The binder covers a patch of an Acidaminococcus nitroreductase made mostly of loops and rich in arginine and lysine, with a few hydrophobic and acidic side chains among them. All effects on binding described here are predicted by computation, and neither they nor the structures have been measured.

Target sequence: MELFDLLAARRSVRQYTEQPVSRQDLEKIVKAGLMAPSSKNLHSTEFLVVEDRGILKAMAHCKPRFGQMLEQAPAAIVVMGKLESHAWVEDSSVAMMAMMLQAAELGLGSCWVQVRHMTAGEKGADGQCLTSHQYLARLLDLPEGVEVEAILALGHEVKKQRPRTLEEARPERVHWGRV

Starting binder: SKNLTEDERMDRVAELAMDGELIQSFEDFAKKNKGLVVDLDNLDDISSEMAEEMIDFAEEFFRRKNQ

The predicted pose of the binder on its target:
Amino acid sequence: MELFDLLAARRSVRQYTEQPVSRQDLEKIVKAGLMAPSSKNLHSTEFLVVEDRGILKAMAHCKPRFGQMLEQAPAAIVVMGKLESHAWVEDSSVAMMAMMLQAAELGLGSCWVQVRHMTAGEKGADGQCLTSHQYLARLLDLPEGVEVEAILALGHEVKKQRPRTLEEARPERVHWGRV
Amino acid sequence: SKNLTEDERMDRVAELAMDGELIQSFEDFAKKNKGLVVDLDNLDDISSEMAEEMIDFAEEFFRRKNQ
């Protein structure tokens, strides 16, 4: 499959079968994330692979909406960056995309679940809503000095979606020589 | 159903977005019937207007399936 066909075929998948993601496939996916370029050789991106369905269901509550697929997901990868790197968002985002493409190449569905800049519905001791990161840090016992960019939900698609067309990507946003 | 609060509207969108067939059907409908090219791959910042359009589409989509 050519790279463009893979890019067109990758859709956000939010319903998964009960079939688990094999450990072999999870290893391939996280290796793709590790191979993503990183700024200044800092290796600031960290990955937590989650297979426990109870933990996945709890992760779905990191925000009030748009994380519900985690309740059905057989696996997810929590993608974090070390805050000491000023490029941690860029590096983690590139790693996310590399893993999404690897998942698609393996015939798996995935969904980017945004965490950075989101809030949970749960309030903290000060009456303010927890950030989605704070919620996950408590749930997953994350160390100080890292922040979650996003969660990659992974599974076998219940029903194959059609590939996206280039028109759906709004190609008028490409400018040649001037804006 | 038509007078949802913003929170209720976003809750409904989140529920509907679980259905990939509905998503792609709405993308096709919006293009064909409204001249609007949409990409619902990322929904965290969906506008209230788009959310309403998706909900209205979904009501008709499911009504037709029940006939």
């Amino acid at each position: 499959m050519e790279l463009f066909d893979l890019l067109a075929a990758r859709r956000s998948v939010r319903q998964y079968t009960e079939q688990p993601v094999s450990r072999q496939d999870l290893e391939k996916i996280v290796k793709a994330g590790l191979m993503a370029p990183s700024s200044k050789n800092l290796h600031s991106t960290e990955f937590l692979v989650v297979e426990d369905r109870g933990i996945l269901k709890a992760m779905a509550h990191c925000k009030p909406r748009f994380g519900q697929m985690l309740e059905q997901a057989p696996a997810a990868i929590v993608v974090m960056g070390k805050l000491e790197s000023h490029a941690w968002v860029e590096d983690s985002s590139v790693a996310m995309m590399a893993m999404m493409l690897q998942a698609a190449e393996l015939g798996l569905g995935s969904c980017w679940v945004q965490v950075r800049h989101m809030t949970a519905g749960e309030k903290g001791a000060d009456g303010q809503c927890l950030t989605s990161h704070q919620y996950l840090a408590r749930l997953l016992d994350l160390p100080e000095g890292v922040e979650v960019e996003a969660i990659l939900a992974l599974g076998h698609e219940v029903k194959k979606q059609r590939p996206r067309t280039l028109e759906e990507a709004r190609p008028e946003r490409v400018h040649w020589g001037r804006v | 159903s038509k007078n949802l609060t913003e929170d209720e509207r976003m809750d409904r969108v989140a529920e509907l977005a679980m259905d990939g067939e509905l998503i792609q059907s709405f993308e096709d409908f919006a293009k064909k019937n409204k001249g609007l090219v949409v990409d619902l791959d990322n929904l965290d910042d969906i506008s209230s207007e788009m959310a309403e359009e998706m909900i209205d589409f979904a009501e008709e989509f499911f009504r037709r399936k029940n006939q």

The binder's first helix lies against target Arg65 and Phe66, its second faces Lys159 and Arg162, and a loop reaches Arg10 and Ser12. Each trial edits the binder and is compared with the reference, the best design so far, initially the starting one.

## Trial 1: positions 18, 41 and 44

The combination p.Met18Phe + p.Asp41His + p.Asp44Leu is predicted to impair binding severely. In the reference, binder Met18 rests against target Arg14, Gln68 and Met69, while Asp41 and Asp44 form salt bridges with target Arg10 and Lys63. The variant cannot be placed reliably, so blaming the lost charges is only a guess.

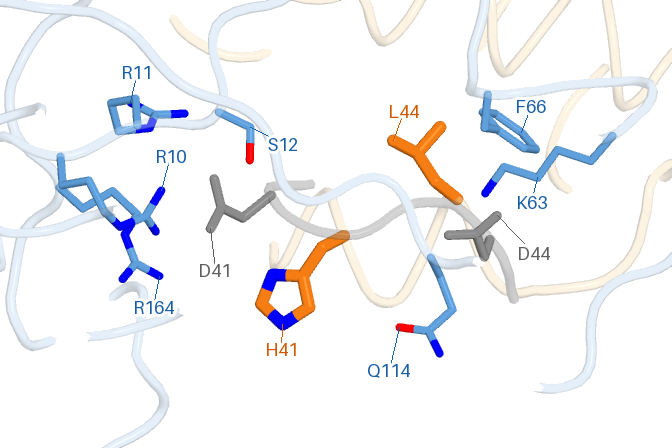
p.Asp41His + p.Asp44Leu overlaid on the earlier pose near target Arg10, Ser12, Lys63 and Phe66, with old side chains gray, new ones orange and target residues blue. The close-ups each come from a single predicted structure, whose polar contacts are dashed; a bond that most other predictions lack is treated as absent in the text.

## Trial 2: positions 19, 24 and 40

With p.Asp19Leu + p.Gln24Leu + p.Leu40Val, the predicted effect is strongly negative. Binder Asp19 and Leu40 only graze the target, but Gln24 hydrogen-bonds to the backbone of target Arg162, which a leucine side chain cannot do. No trustworthy pose emerges to confirm that explanation.

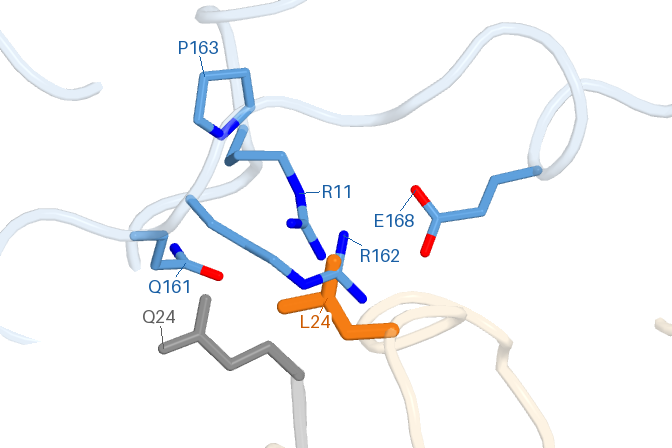
p.Gln24Leu overlaid on the earlier pose, near target Arg11, Gln161 and Arg162.

## Trial 3: positions 20 and 31

The pair p.Gly20Pro + p.Lys31Ile comes out ahead in the prediction and becomes the reference. In the second helix, Pro20 meets target Gln15, and Ile31 trades a salt bridge with target Glu167 for packing against Glu168. Binder Asp41 also gains a bridge to target Arg164. Proline may steady the start of the helix, though neither edit is tested alone.

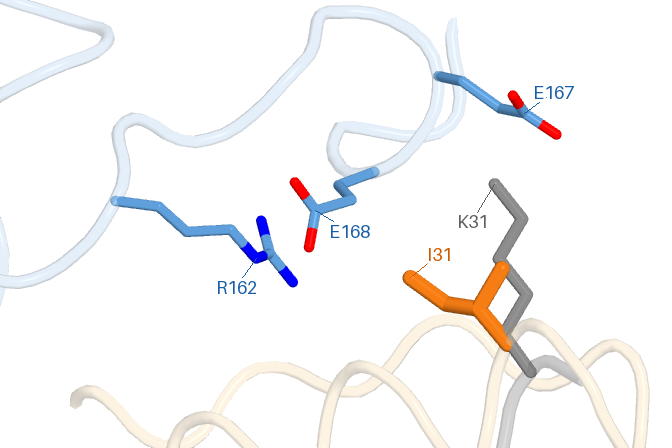
p.Lys31Ile beside target Arg162, Glu167 and Glu168.

## Trial 4: positions 7, 24 and 39

The variant p.Asp7Phe + p.Gln24Ala + p.Asp39Asn falls far behind in the prediction. Binder Phe7 leans on target Arg65 without the earlier salt bridge or hydrogen bond, and Ala24 lets go of target Arg162. Asn39 packs against target Arg164, apparently too little to offset the lost polar contacts.

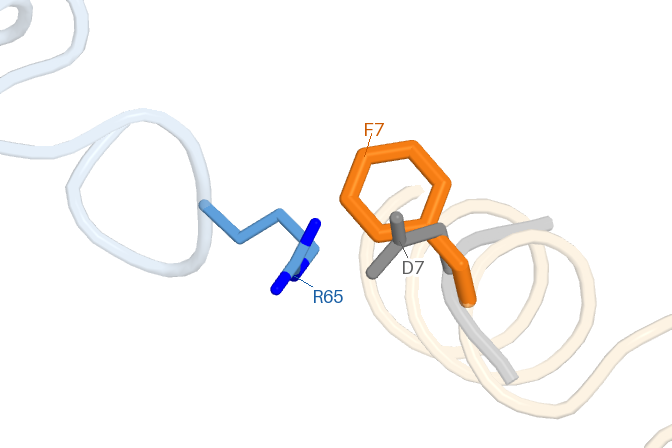
p.Asp7Phe next to target Arg65.

## Trial 5: positions 21 and 44

Together, p.Glu21Gln + p.Asp44Met are predicted to impair binding. Binder Gln21 still lies against target Lys159, while Met44 touches target Gln114 and Met118 but gives up Lys63 and Phe66. Both edits remove negative charge facing a basic surface, a plausible cost.

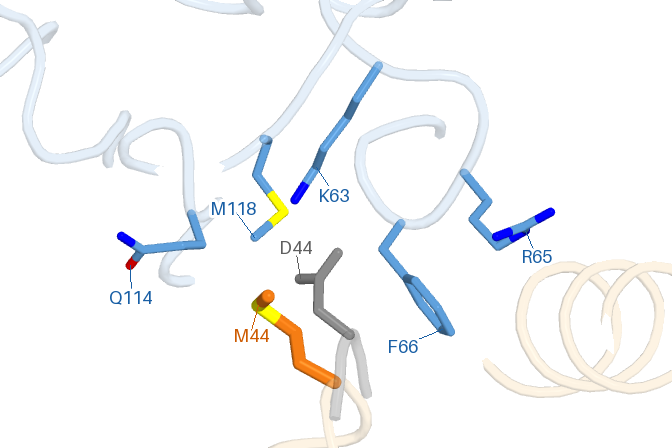
p.Asp44Met among target Lys63, Phe66, Gln114 and Met118.

## Trial 6: positions 14, 27 and 31

For p.Ala14Trp + p.Glu27Asp + p.Ile31His, the predicted effect is large and negative. Binder Ala14 sits against target Arg65 and Phe66, where tryptophan may be too bulky, and the shorter Asp27 might struggle to reach target Arg11. Without a dependable pose, both ideas remain tentative.

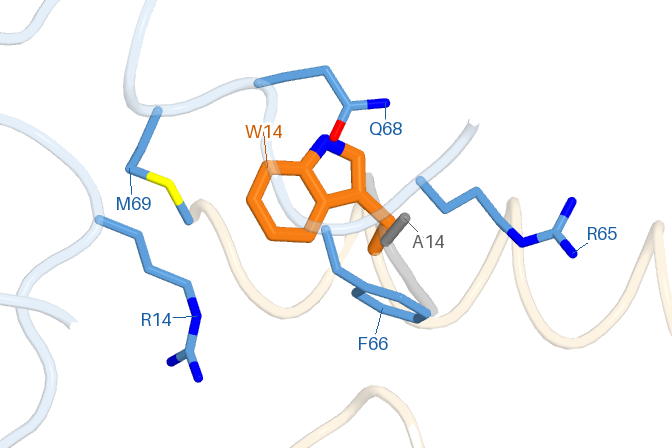
p.Ala14Trp near target Arg65, Phe66 and Gln68.

## Trial 7: positions 17, 37 and 43

The set p.Ala17Val + p.Val37His + p.Leu43Val is predicted to improve binding and is carried forward. Val17 reaches target Arg14 and Phe66, Val43 keeps its Phe66 contact, and binder Met10 joins them on that ring. In the loop, His37 adds target Glu167 to its neighbours. Fuller hydrophobic cover of Phe66 is a likely contributor.

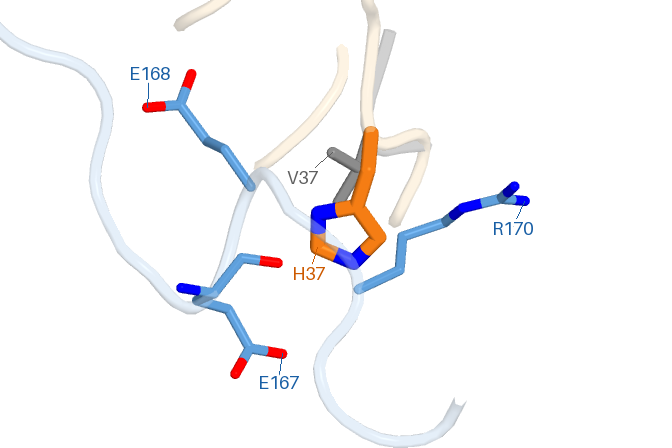
p.Val37His beside target Glu167, Glu168 and Arg170.

## Trial 8: positions 24, 37 and 42

The predicted effect of p.Gln24Asp + p.His37Tyr + p.Asn42Phe is positive, making this the new reference. Asp24 keeps the hydrogen bond to the backbone of target Arg162 and adds a salt bridge with target Arg11. Phe42 finds an aromatic partner in target Trp112, where asparagine had no steady contact, while Tyr37 loses target Glu167. Either the new charge or the ring could explain the gain.

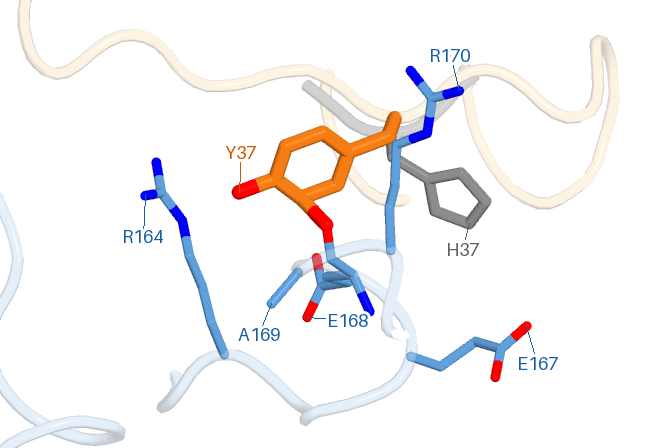
p.His37Tyr beside target Glu167, Glu168 and Arg170.

## Trial 9: positions 19 and 41

The prediction puts p.Asp19Ser + p.Asp41Thr behind. Binder Thr41 retains a hydrogen bond to target Ser12 and touches Trp112, but loses the salt bridges to target Arg10 and Arg164. Binder Asp19 had little contact to lose, so position 41 is the likelier cause.

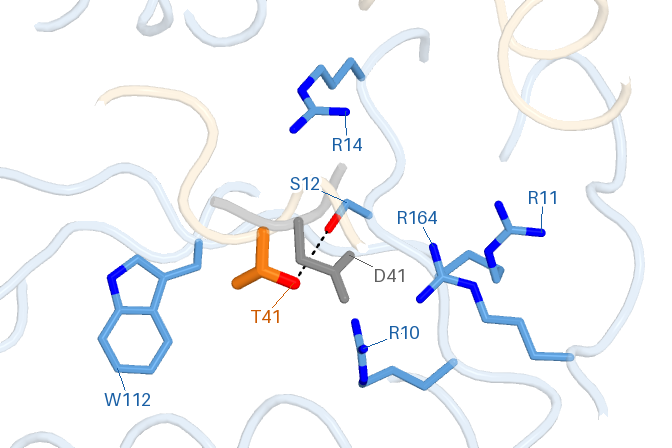
p.Asp41Thr among target Arg10, Ser12, Trp112 and Arg164.

## Trial 10: positions 24, 40 and 41

Making p.Asp24Tyr + p.Leu40Met + p.Asp41Ser is predicted to impair binding. Binder Tyr24 lies along target Lys159 to Gln161 and abandons Arg11, while Ser41 holds target Ser12 but loses its arginine partners. Met40 preserves a backbone hydrogen bond to target Arg14. The new packing seems a poor exchange for charge pairing.

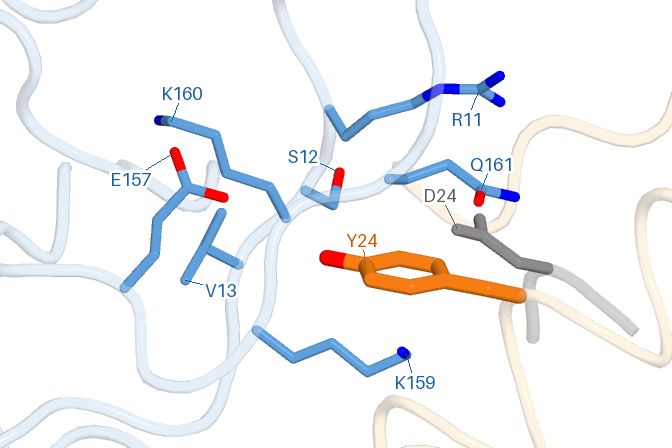
p.Asp24Tyr near target Arg11, Lys159, Lys160 and Gln161.

## Trial 11: positions 11, 14 and 41

With p.Asp11Gln + p.Ala14Trp + p.Asp41Gln, the design comes out far behind in the prediction. Binder Gln11 loses the salt bridge to target Arg65, and Gln41 offers target Arg10 a hydrogen bond in place of a charge pair. Trp14 touches more of the target, but binder Val17 leaves target Phe66, suggesting crowding.

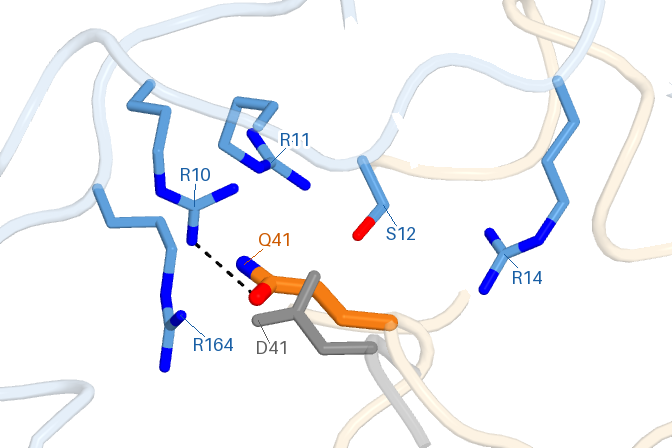
p.Asp41Gln near target Arg10, Ser12 and Arg14.

## Trial 12: positions 7, 37 and 39

The edits p.Asp7Glu + p.Tyr37Gly + p.Asp39Ser come out ahead in the prediction and enter the reference. Glu7 keeps a backbone hydrogen bond with target Arg65 but not the salt bridge, and Ser39 loses its bridge to target Arg164. Gly37 swaps side-chain packing for a backbone hydrogen bond with target Arg170. The contacts do not clearly explain the gain, though glycine may let the loop settle closer.

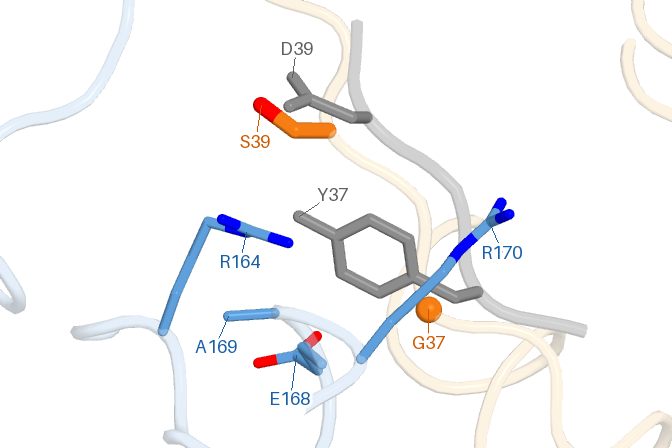
p.Tyr37Gly + p.Asp39Ser near target Arg164, Glu168 and Arg170.

## Trial 13: positions 11, 18 and 39

The predicted effect of p.Asp11Gln + p.Met18Thr + p.Ser39Glu is sharply negative. Binder Gln11 merely packs against target Arg65, and the shorter Thr18 loses target Met69 and Gln15. Glu39 gains salt bridges to target Arg11 and Arg164, which apparently cannot make up for a looser first helix.

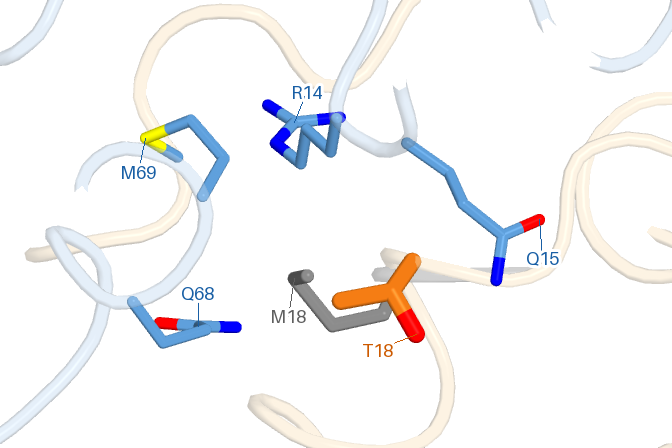
p.Met18Thr among target Arg14, Gln15, Gln68 and Met69.

## Trial 14: positions 11 and 38

The pair p.Asp11Glu + p.Val38Ser is predicted to impair binding greatly. Binder Glu11 still bridges to target Arg65, but Ser38 loses the backbone hydrogen bond to target Arg164, and neighbouring Gly37 releases target Arg170. Valine may hold this stretch of loop in shape, although the longer acid could also contribute.

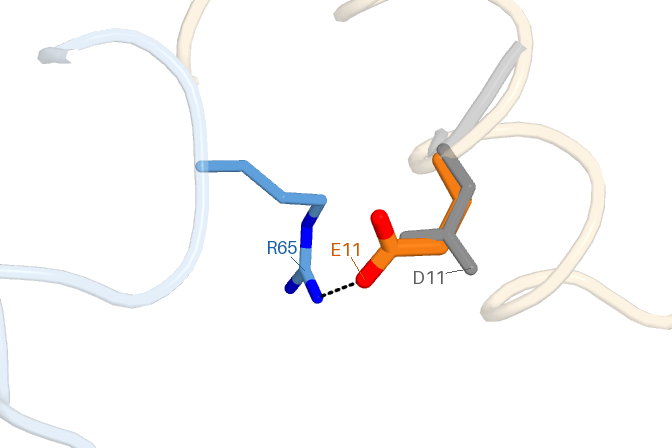
p.Asp11Glu next to target Arg65.

## Trial 15: positions 21, 31 and 41

The prediction leaves p.Glu21Asp + p.Ile31Val + p.Asp41Tyr far behind. Binder Asp21 keeps the bridge to target Lys159, while the smaller Val31 loses target Glu167. Tyr41 rests on target Trp112 and gives up Arg10 and Ser12, probably the greater loss.

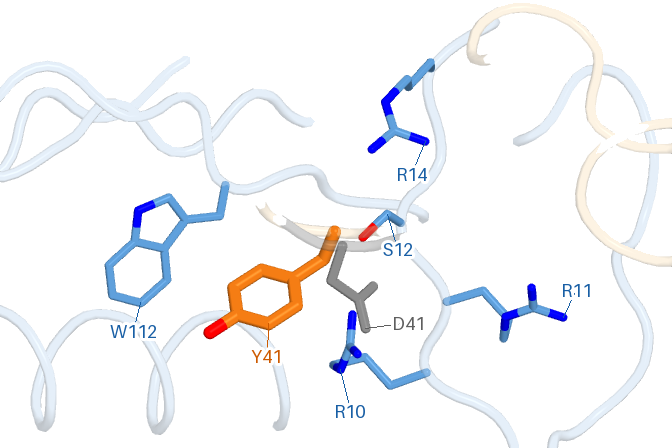
p.Asp41Tyr near target Arg10, Ser12 and Trp112.

## Trial 16: positions 39, 41 and 42

For p.Ser39Glu + p.Asp41Met + p.Phe42Met, the predicted effect is heavily negative. Binder Glu39 takes over target Arg10 and Ser12 from position 41, and both methionines touch target Trp112. Moving the acid along the loop seems insufficient, though the lost aromatic ring may matter too.

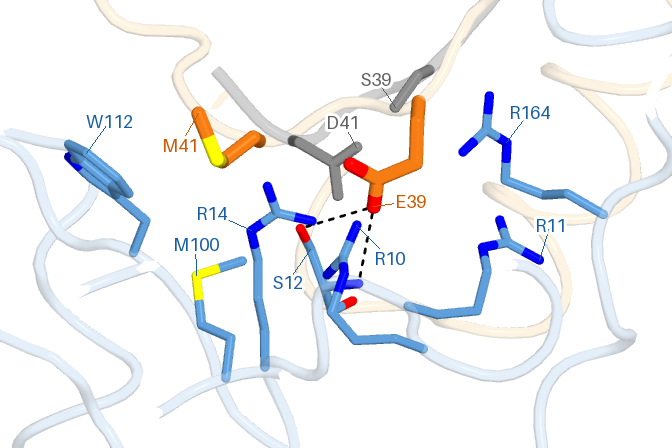
p.Asp41Met + p.Ser39Glu among target Arg10, Ser12, Trp112 and Arg164.

## Trial 17: positions 15 and 44

The combination p.Glu15Asp + p.Asp44Ala is predicted to impair binding. Binder position 15 only brushes target Gln68 either way. Ala44 touches target Gln114 but loses the Lys63 salt bridge and the packing on Phe66 and Met118, making it the likelier cause.

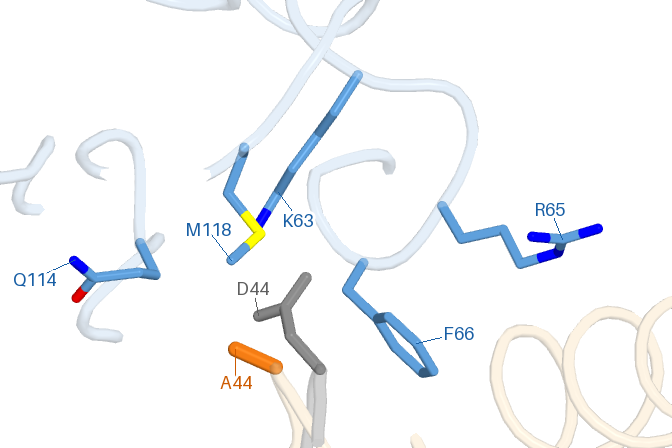
p.Asp44Ala among target Lys63, Phe66, Gln114 and Met118.

## What this target wants

The best design is the one from trial 12, combining the edits of trials 3, 7, 8 and 12. It comes out far ahead of the start in the prediction, with a confidently modelled interface.

Final binder: SKNLTEEERMDRVAELVMDPELIDSFEDFAIKNKGLGVSLDFVDDISSEMAEEMIDFAEEFFRRKNQ

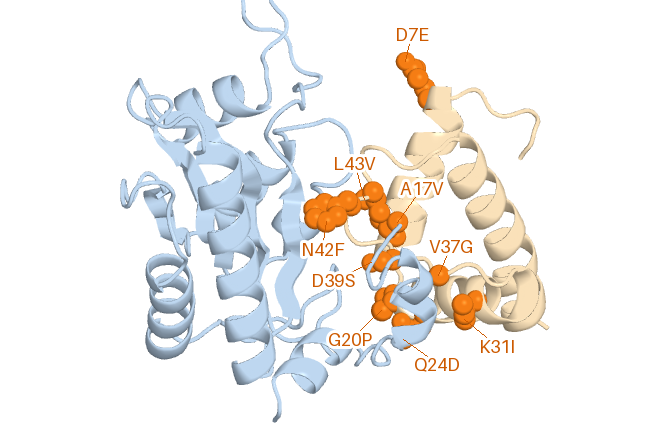
The final complex, with the target pale blue, the binder pale orange and side chains that differ from the start as orange spheres.

The predictions favor acids facing the target's basic residues: binder Asp11 at Arg65, Glu21 at Lys159, Asp24 and Glu27 at Arg11, Asp41 at Arg10 and Ser12, and Asp44 at Lys63. Every variant replacing Asp11, Asp41 or Asp44 falls behind, although always in company with other edits.

They also favor hydrophobic cover of target Phe66 by binder Met10, Val13, Ala14, Val17 and Val43, with Met18 against target Met69 and Phe42 against target Trp112. Binder Pro20 and Ile31 suit the second helix, and Gly37 and Val38 suit the loop where its backbone bonds to target Arg170 and Arg164.

The predictions argue against tryptophan at binder position 14, serine at 38 and trading the key acids for extra packing. Negative charge is not favored everywhere, however: the best design does without an acid at position 39, and both variants with glutamate there fall far behind.